Engineer: The target is a GntR family transcriptional regulator from Neisseria: MKEFPDLEKRLIMLEVAVQDLEDRSLADSFVLSWLLQRITRQEPTSIEQVRSFLQAQAKTFEPDSVQREHLESLLELVESAQELA

The starting antibody Fv, numbered sequentially along each chain, is: VH: QVQLKESGPGLVAPSQSLSITCTVSGLSEPILVMNWVRQPPGKGLEWLGMIIAMNVTAYNSTLKSRLSISKDNSKSQIFLKMNSLQTIDDARYYCVRMVNLPGKPNYWGQGTLVTVSA VL: QAVVTQESALTTSPGETVTLTCRSSTGAIGDDYSANWVQEKPDHLFTGLIGATSNRVPGVPARFSGSLIGDKAALTITGAQTEDEAIYFCALYQDLTYVFGGGTKLTVL

The two are predicted to dock like this:
């Protein structure tokens, strides 16, 4: 029972590391949203190519896979940028 | 058809936090952009912030340290939290969908009145 | 932070054309800004009129139009009507930020 102090400390360290990764991912998404909005305003043909590329890439992964779910989230980010620009 | 409805506490004590929920109904497509706006009594409109896809948020720079916007897609709800309220924060608070695409409608909620008093 | 400036008040008559303007303290409104126009009527009735500087919101009367005039965003009401008496706000959008103008009170006499 007292032989797990390293385990509790390791769990806390993992929780901090996960939070750090999530914070970095959110910062990247913020910058990406900004860039997508600039592309939408300045290069409208290119934003449609980005959408088509993401759609095609998402289909190469299994339904319910983490990779497909994330690529579909990126499609929503592109679409939100189009709504803003 | 589409309705935005704000639900908030009405009264808030000074230095306490405000929480408001925007519930979206009647929308047949995903909510990709939502804004929060307030109007103090007898004054103009002030943009507070927005949330977009992937939980990306942006805030009015003068208020950023006190604001947090989040959403729950499963409930079609967007949340505003504001800390450290004072009487200068008396206002009607709105959620607003401002969409810049041709042919897409903009939607305003009815707003919820928030008063800061003991 | 940018300050968005609008006329405080304008008066027009039914059938006249009136133009409301909106400018940024940080310079000319160009390709980097998007303007939105919103009408406020009594008791907190807000109606979006124009998005993306010139895109009329569905259901908005054709007499409302948005444009750029010089370094400003403009809302033009061609053939004003008595029900157009309202407060008109512009909001300028750039880089994930909106800034509202102070609003223009339009009186139609």
């Amino acid at each position: 029972m007292k032989e797990f102090p390293d385990l509790e400390k390791r769990l806390i360290m993992l929780e901090v590391a996960v939070q750090d990764l999530e914070d970095r991912s959110l910062a990247d998404s913020f910058v990406l949203s900004w860039l997508l909005q600039r592309i939408t305003r300045q290069e409208p043909t290119s934003i449609e190519q980005v959408r088509s590329f993401l759609q095609a890439q998402a289909k190469t992964f299994e339904p319910d896979s983490v990779q497909r779910e994330h690529l579909e989230s990126l499609l929503e980010l592109v679409e939100s940028a189009q709504e803003l620009a | 058809q589409v309705q935005l409805k704000e639900s908030g506490p009405g009264l808030v004590a000074p230095s306490q936090s405000l929480s408001i929920t925007c519930t979206v109904s009647g929308l047949s497509e995903p909510i990709l952009v939502m804004n929060w706006v307030r109007q103090p009594p007898g004054k103009g409109l002030e943009w507070l912030g927005m949330i977009i896809a992937m939980n990306v948020t942006a805030y009015n720079s003068t208020l950023k340290s006190r604001l947090s916007i989040s959403k729950d897609n499963s409930k079609s709800q967007i949340f505003l939290k504001m800390n450290s309220l004072q009487t200068i924060d008396d206002a009607r608070y709105y959620c607003v969908r401002m969409v810049n695409l041709p042919g897409k409608p903009n939607y305003w909620g009815q707003g919820t009145l928030v008063t800061v008093s003991a | 932070q940018a300050v968005v400036t609008q006329e405080s008040a304008l008066t027009t008559s039914p059938g006249e054309t009136v133009t409301l303007t909106c400018r940024s303290s940080t310079g000319a409104i160009g390709d980097d800004y998007s303007a939105n126009w919103v009408q406020e009527k009594p008791d907190h009735l807000f109606t979006g009129l124009i998005g993306a500087t010139s895109n009329r919101v569905p259901g908005v009367p054709a007499r409302f139009s948005g444009s750029l005039i010089g370094d400003k965003a403009a809302l033009t009401i061609t053939g004003a009507q008595t029900e157009d008496e309202a407060i008109y706000f512009c909001a300028l959008y750039q880089d994930l930020t909106y800034v509202f103008g102070g609003g223009t009170k339009l009186t139609v006499l």

Analyst: All structures and binding changes here are computed predictions, not measurements.

Engineer: VL Leu96, in CDR-L3, rests against target Phe30. Does VL Leu96→Phe improve predicted binding?

Analyst: Yes, and this candidate becomes the baseline. The ring keeps target Phe30 and also reaches Ser33 and Trp34, although VL Asp95 stops packing against that tryptophan. A larger aromatic side chain probably covers this aromatic patch better.

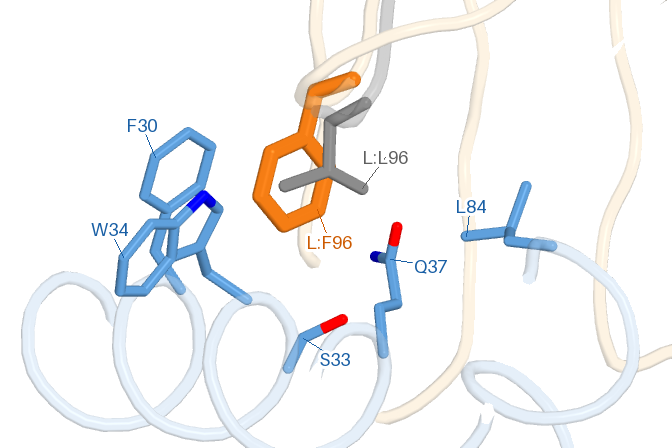
VL Leu96→Phe beside target Phe30, Ser33 and Trp34, with the old side chain gray, the new one orange and target residues blue. In every panel, a dashed line is a polar contact in that particular model; the discussion ignores those that don't recur across predictions.

Engineer: VH Leu32 touches target Glu76, Glu79, Ser80 and Glu83; VH Ile52 meets target Leu84; VH Leu101 meets target Gln82 and Glu83. With VH Leu32→Arg/Ile52→Leu/Leu101→Arg, would modelled binding get stronger?

Analyst: No, it is predicted to stay about the same, so the baseline stands. Both arginines form salt bridges with target glutamates, and VH Leu52 adds target Ser80. However, VH Arg101 approaches target Arg51, and VH Glu29 approaches target Glu83. These like charges may offset the gains.

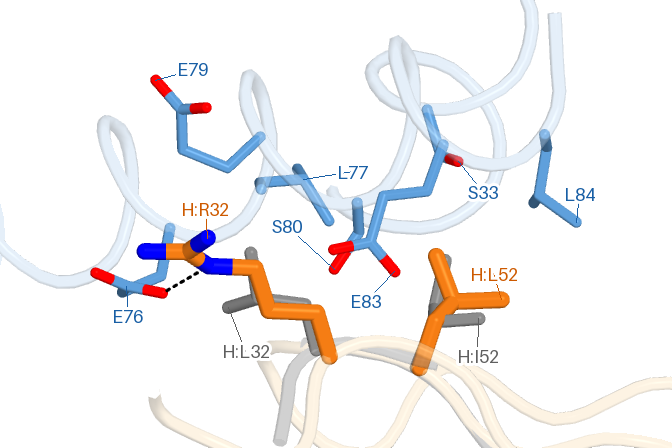
VH Leu32→Arg/Ile52→Leu with target Glu76, Glu79, Ser80, Glu83 and Leu84.

Engineer: VH Val99, in CDR-H3, lies against target Glu83. Should VH Val99→Asp go into the affinity-maturation round?

Analyst: Optional; predicted binding seems unaffected, and the baseline keeps valine. Aspartate still touches target Glu83, now bringing two negative charges together. The contacts don't explain why that is tolerated.

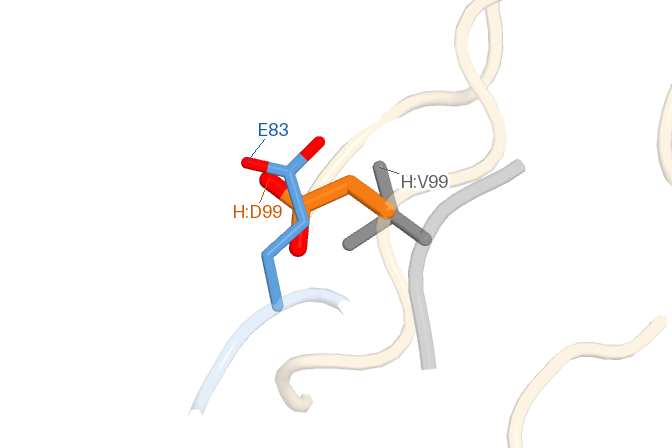
VH Val99→Asp next to target Glu83.

Engineer: VH Ile52 contacts target Leu84, VL Ser34 grazes target Ala85, and VL Phe96 covers the aromatic patch. Could VH Ile52→Thr with VL Ser34→Gly/Phe96→Leu weaken the modelled interaction?

Analyst: Yes, the predicted loss is large, and the candidate is dropped. Its placement on the target is too uncertain to describe contacts. Undoing the helpful phenylalanine plausibly contributes, but all three side chains shrink and their effects can't be separated.

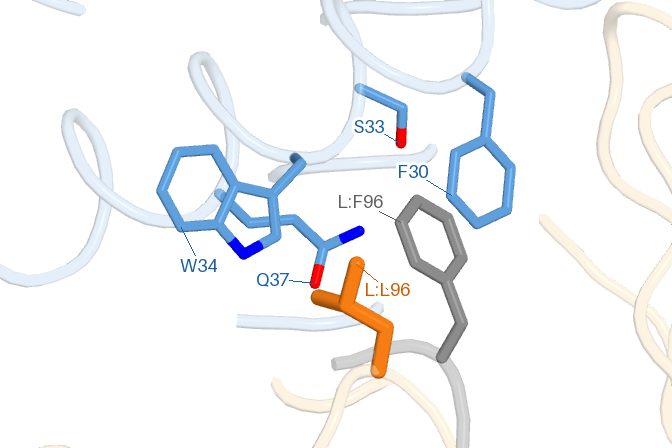
VL Phe96→Leu, overlaid on the baseline pose, with target Phe30, Ser33, Trp34 and Gln37.

Engineer: VL Thr97, in CDR-L3, has no consistent contact with the target. Does VL Thr97→His improve predicted binding?

Analyst: No, it comes out roughly neutral and isn't adopted. Histidine finds no lasting partner on the target either, which is probably why it matters little.

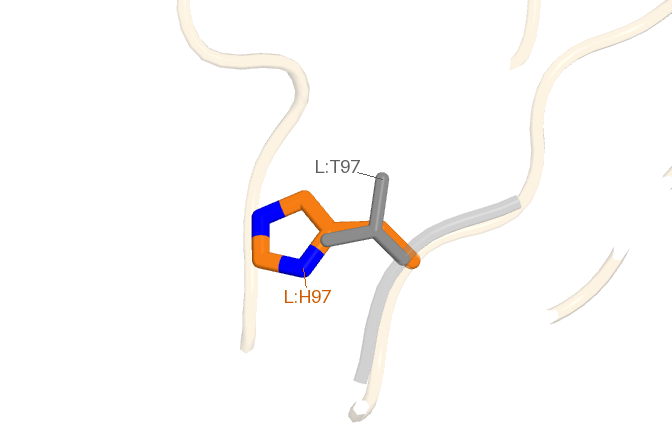
VL Thr97→His, with no target residue near enough to show.

Engineer: VH Leu32, in CDR-H1, lies along target Glu76, Glu79, Ser80 and Glu83. If the binder carried VH Leu32→Val, would computed binding get stronger?

Analyst: No, it is expected to stay about the same, and leucine remains. Valine touches the same residues, suggesting that a shorter hydrophobic side chain is enough for this stretch of helix.

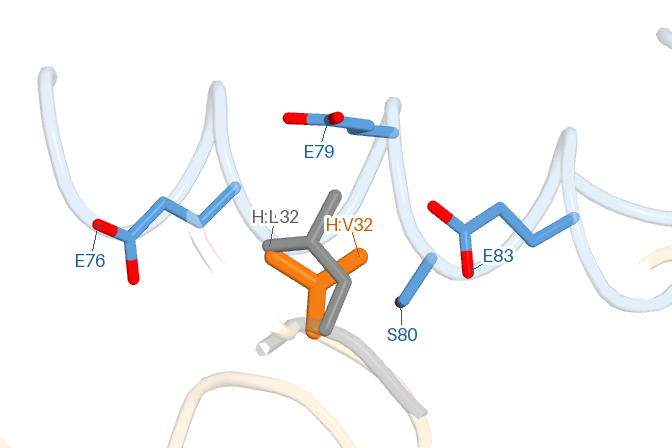
VH Leu32→Val alongside target Glu76, Glu79, Ser80 and Glu83.

Engineer: VH Ile52 sits against target Leu84, VH Lys104 just reaches target Glu83, and VL Asp95 hydrogen-bonds to target Trp34. Should VH Ile52→Thr/Lys104→Arg with VL Asp95→Phe go into the maturation round?

Analyst: No; the set is predicted to undermine binding severely. VH Arg104 gains a salt bridge to target Glu83, but VH Thr52 only skims target Ser80 and Leu84. VL Phe95 trades the hydrogen bond for packing against target Trp34 and Arg38. Losing that bond, the isoleucine's hydrophobic contact, or both may outweigh the gains.

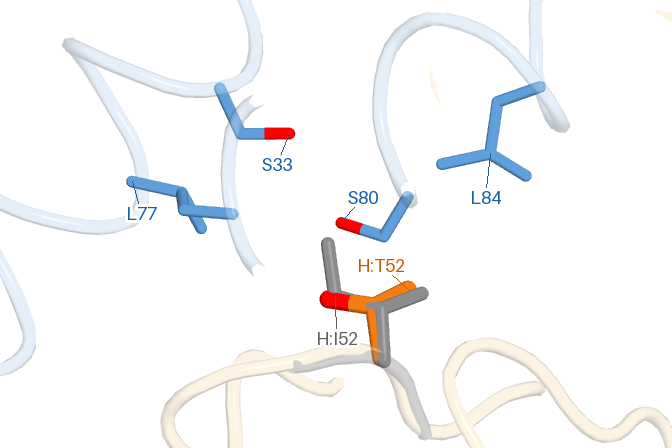
VH Ile52→Thr among target Ser33, Leu77, Ser80 and Leu84.

Engineer: VH Val33, in CDR-H1, nestles against target Ser80 and Leu84. Could VH Val33→Phe weaken the modelled interaction?

Analyst: Yes, it is predicted to weaken it, so valine stays. The ring contacts target Glu83 in place of Ser80 and Leu84, and VH Leu32 loses its contact with that glutamate. Phenylalanine is probably too bulky for the space valine fills.

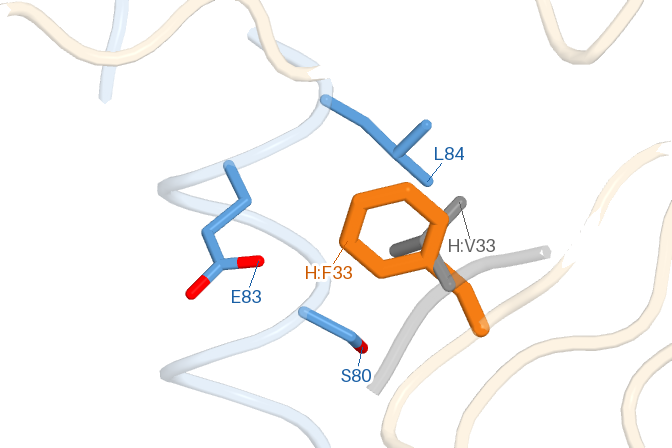
VH Val33→Phe with target Ser80, Glu83 and Leu84.

Engineer: At that same valine, against target Ser80 and Leu84, does VH Val33→Lys improve predicted binding?

Analyst: No, it makes predicted binding worse and is set aside. Lysine touches target Glu83 and Leu84 but loses Ser80 and forms no salt bridge. A long, charged side chain seems ill suited to this snug, partly hydrophobic spot.

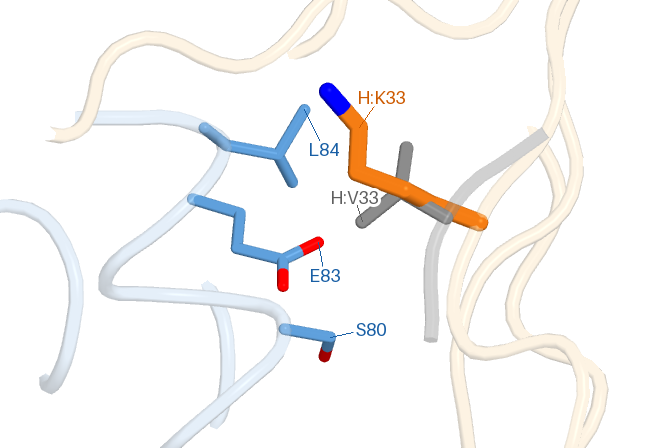
VH Val33→Lys with target Ser80, Glu83 and Leu84.

Engineer: VL Ser34, in CDR-L1, only brushes target Ala85. With VL Ser34→Asn, would modelled binding get stronger?

Analyst: No, the prediction stays about the same, as does the baseline. Asparagine hydrogen-bonds to the backbone of target Ala85. A bond to the end of the chain may gain little over the bonds to water that it replaces.

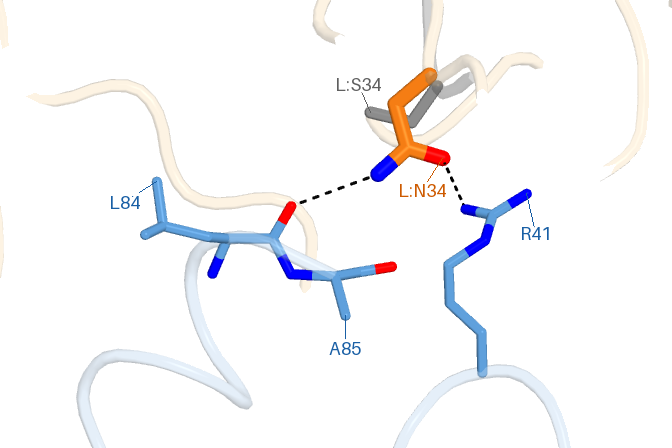
VL Ser34→Asn near target Arg41, Leu84 and Ala85.

Engineer: VH Pro30 grazes target Glu76, and VH Arg97 forms a salt bridge with target Glu83. VL Tyr93 hydrogen-bonds to target Gln37 and leans on Leu84. Should VH Pro30→Val/Arg97→His with VL Tyr93→Leu go into the maturation round?

Analyst: No; it seems to undermine predicted binding. VH Val30 settles against target Glu76, but VH His97 and VL Leu93 hardly reach the former partners. The lost salt bridge and tyrosine contacts are plausible causes, though no substitution here is isolated.

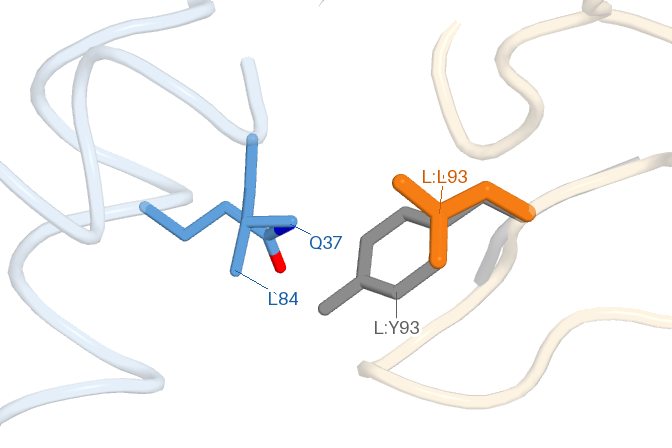
VL Tyr93→Leu beside target Gln37 and Leu84.

Engineer: VH Val33, Ile52 and Asn100 all touch target Leu84. The valine also meets target Ser80, and the asparagine hydrogen-bonds to the backbone of target Glu83 and Leu84. Could VH Val33→Lys/Ile52→Tyr/Asn100→Arg weaken the modelled interaction?

Analyst: Yes, it is expected to weaken it greatly, so the baseline holds. No reliable binding arrangement emerges, leaving the new contacts unknown. The lysine is already unfavorable alone, and three larger side chains may overcrowd target Leu84.

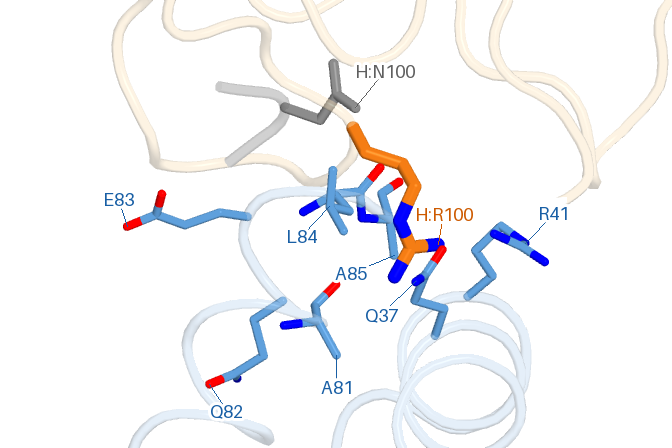
VH Asn100→Arg, overlaid on the baseline pose, with target Gln37, Arg41, Glu83, Leu84 and Ala85.

Engineer: VH Val99 touches target Glu83, VH Leu101 touches target Gln82 and Glu83, and VL Thr97 has no regular target partner. Does VH Val99→Asp/Leu101→Arg with VL Thr97→His improve predicted binding?

Analyst: Yes, and all three substitutions enter the baseline. VH Arg101 keeps the leucine's contacts and adds salt bridges to target Glu79 and Glu83. VH Asp99 sits against target Glu83 despite their like charges, while VL His97 still has no consistent contact.

Charge pairing with the acidic helix is a plausible reason, since the other two substitutions are neutral individually. But the arginine never appears alone, and its earlier combination is neutral, so the credit belongs to the set.

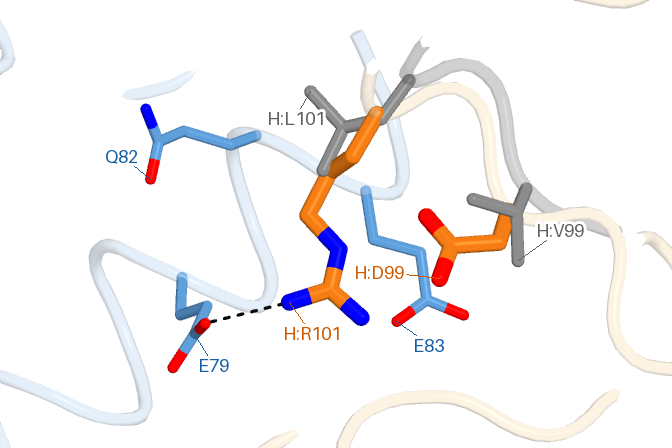
VH Val99→Asp/Leu101→Arg with target Glu79, Gln82 and Glu83.

Engineer: In this baseline, VH Val33 contacts target Ser80, Glu83 and Leu84. If the binder carried VH Val33→Ile, would computed binding get stronger?

Analyst: No, it is predicted to weaken instead, and valine is kept. Isoleucine retains those partners, but VH Pro30 loses its packing against target Glu76, as does VH Arg97 against target Glu83. Even one extra carbon may nudge the neighbors, consistent with the results for phenylalanine and lysine.

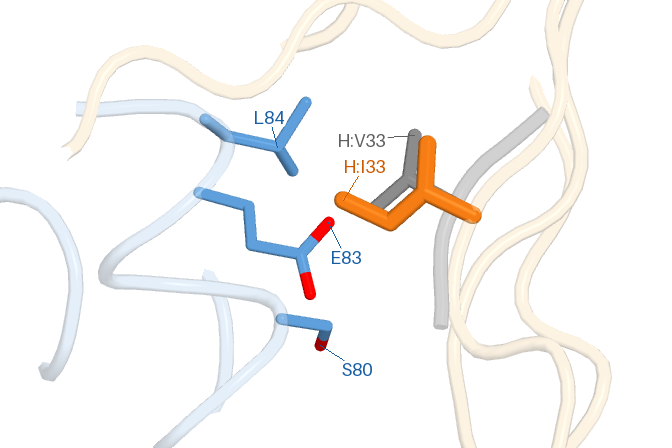
VH Val33→Ile with target Ser80, Glu83 and Leu84.

Engineer: VH Glu29 lies near the similarly charged target Glu79, VH Leu32 contacts target Glu76, Glu79 and Ser80, and VH Asn55 skims target Leu26. Should VH Glu29→Arg/Leu32→Lys/Asn55→Asp go into the maturation round?

Analyst: No; the set is predicted to undermine binding. VH Arg29 and Lys32 both form salt bridges with target Glu79, and VH Asp55 still only skims target Leu26. However, the lysine gives up target Ser80, and VH Pro30 and Arg97 lose packing contacts. The added charge pairs may not repay the looser fit.

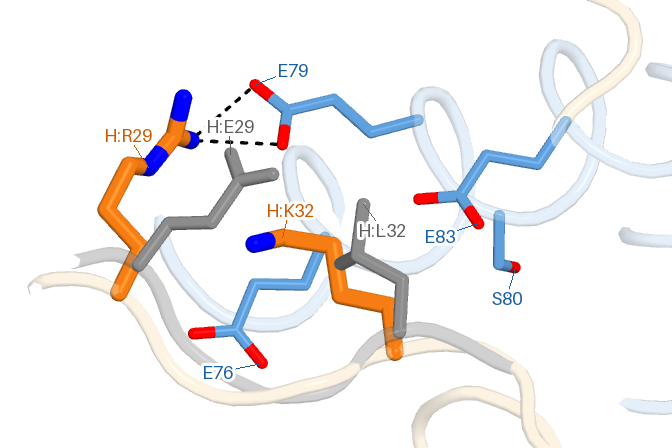
VH Glu29→Arg/Leu32→Lys along target Glu76, Glu79, Ser80 and Glu83.

Engineer: Which design is best overall?

Analyst: The one carrying VH Val99→Asp/Leu101→Arg and VL Leu96→Phe/Thr97→His. It is predicted to bind far better than the starting Fv, with moderate confidence in the modelled interface. Its sequence is: VH: QVQLKESGPGLVAPSQSLSITCTVSGLSEPILVMNWVRQPPGKGLEWLGMIIAMNVTAYNSTLKSRLSISKDNSKSQIFLKMNSLQTIDDARYYCVRMDNRPGKPNYWGQGTLVTVSA VL: QAVVTQESALTTSPGETVTLTCRSSTGAIGDDYSANWVQEKPDHLFTGLIGATSNRVPGVPARFSGSLIGDKAALTITGAQTEDEAIYFCALYQDFHYVFGGGTKLTVL

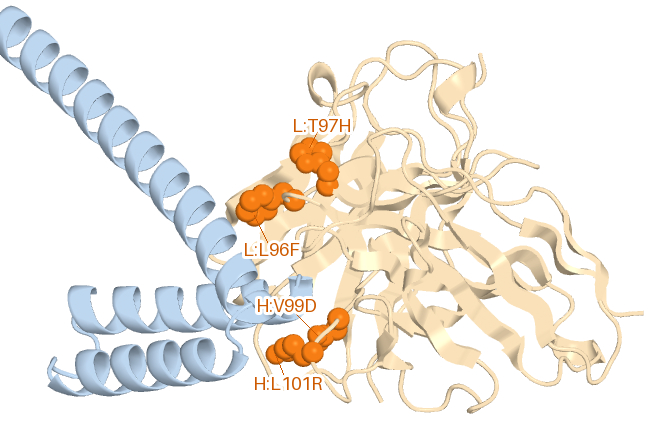
The whole final complex, with the target pale blue, the binder pale orange and side chains that differ from the start as orange spheres.

Engineer: What does this target want from a binder?

Analyst: The predictions favor an aromatic ring at VL 96, covering target Phe30, Ser33 and Trp34, and closely fitting hydrophobic side chains around target Leu84, as VH Val33, Met50 and Ile52 provide. Facing target Glu79 and Glu83, the favored design has VH Arg97 and Arg101, the latter introduced together with VH Asp99 and VL His97. The hydrogen bonds from VH Asn100, VL Tyr93 and VL Asp95 look worth keeping, although the evidence for them, as for VH Ile52 and Arg97, comes from combined substitutions.

The predictions argue against enlarging VH Val33, and both candidates with threonine at VH 52 fare very poorly. They also discourage adding positive charge simply because the target helix is acidic: new salt bridges seem most useful where the existing packing and hydrogen bonds survive.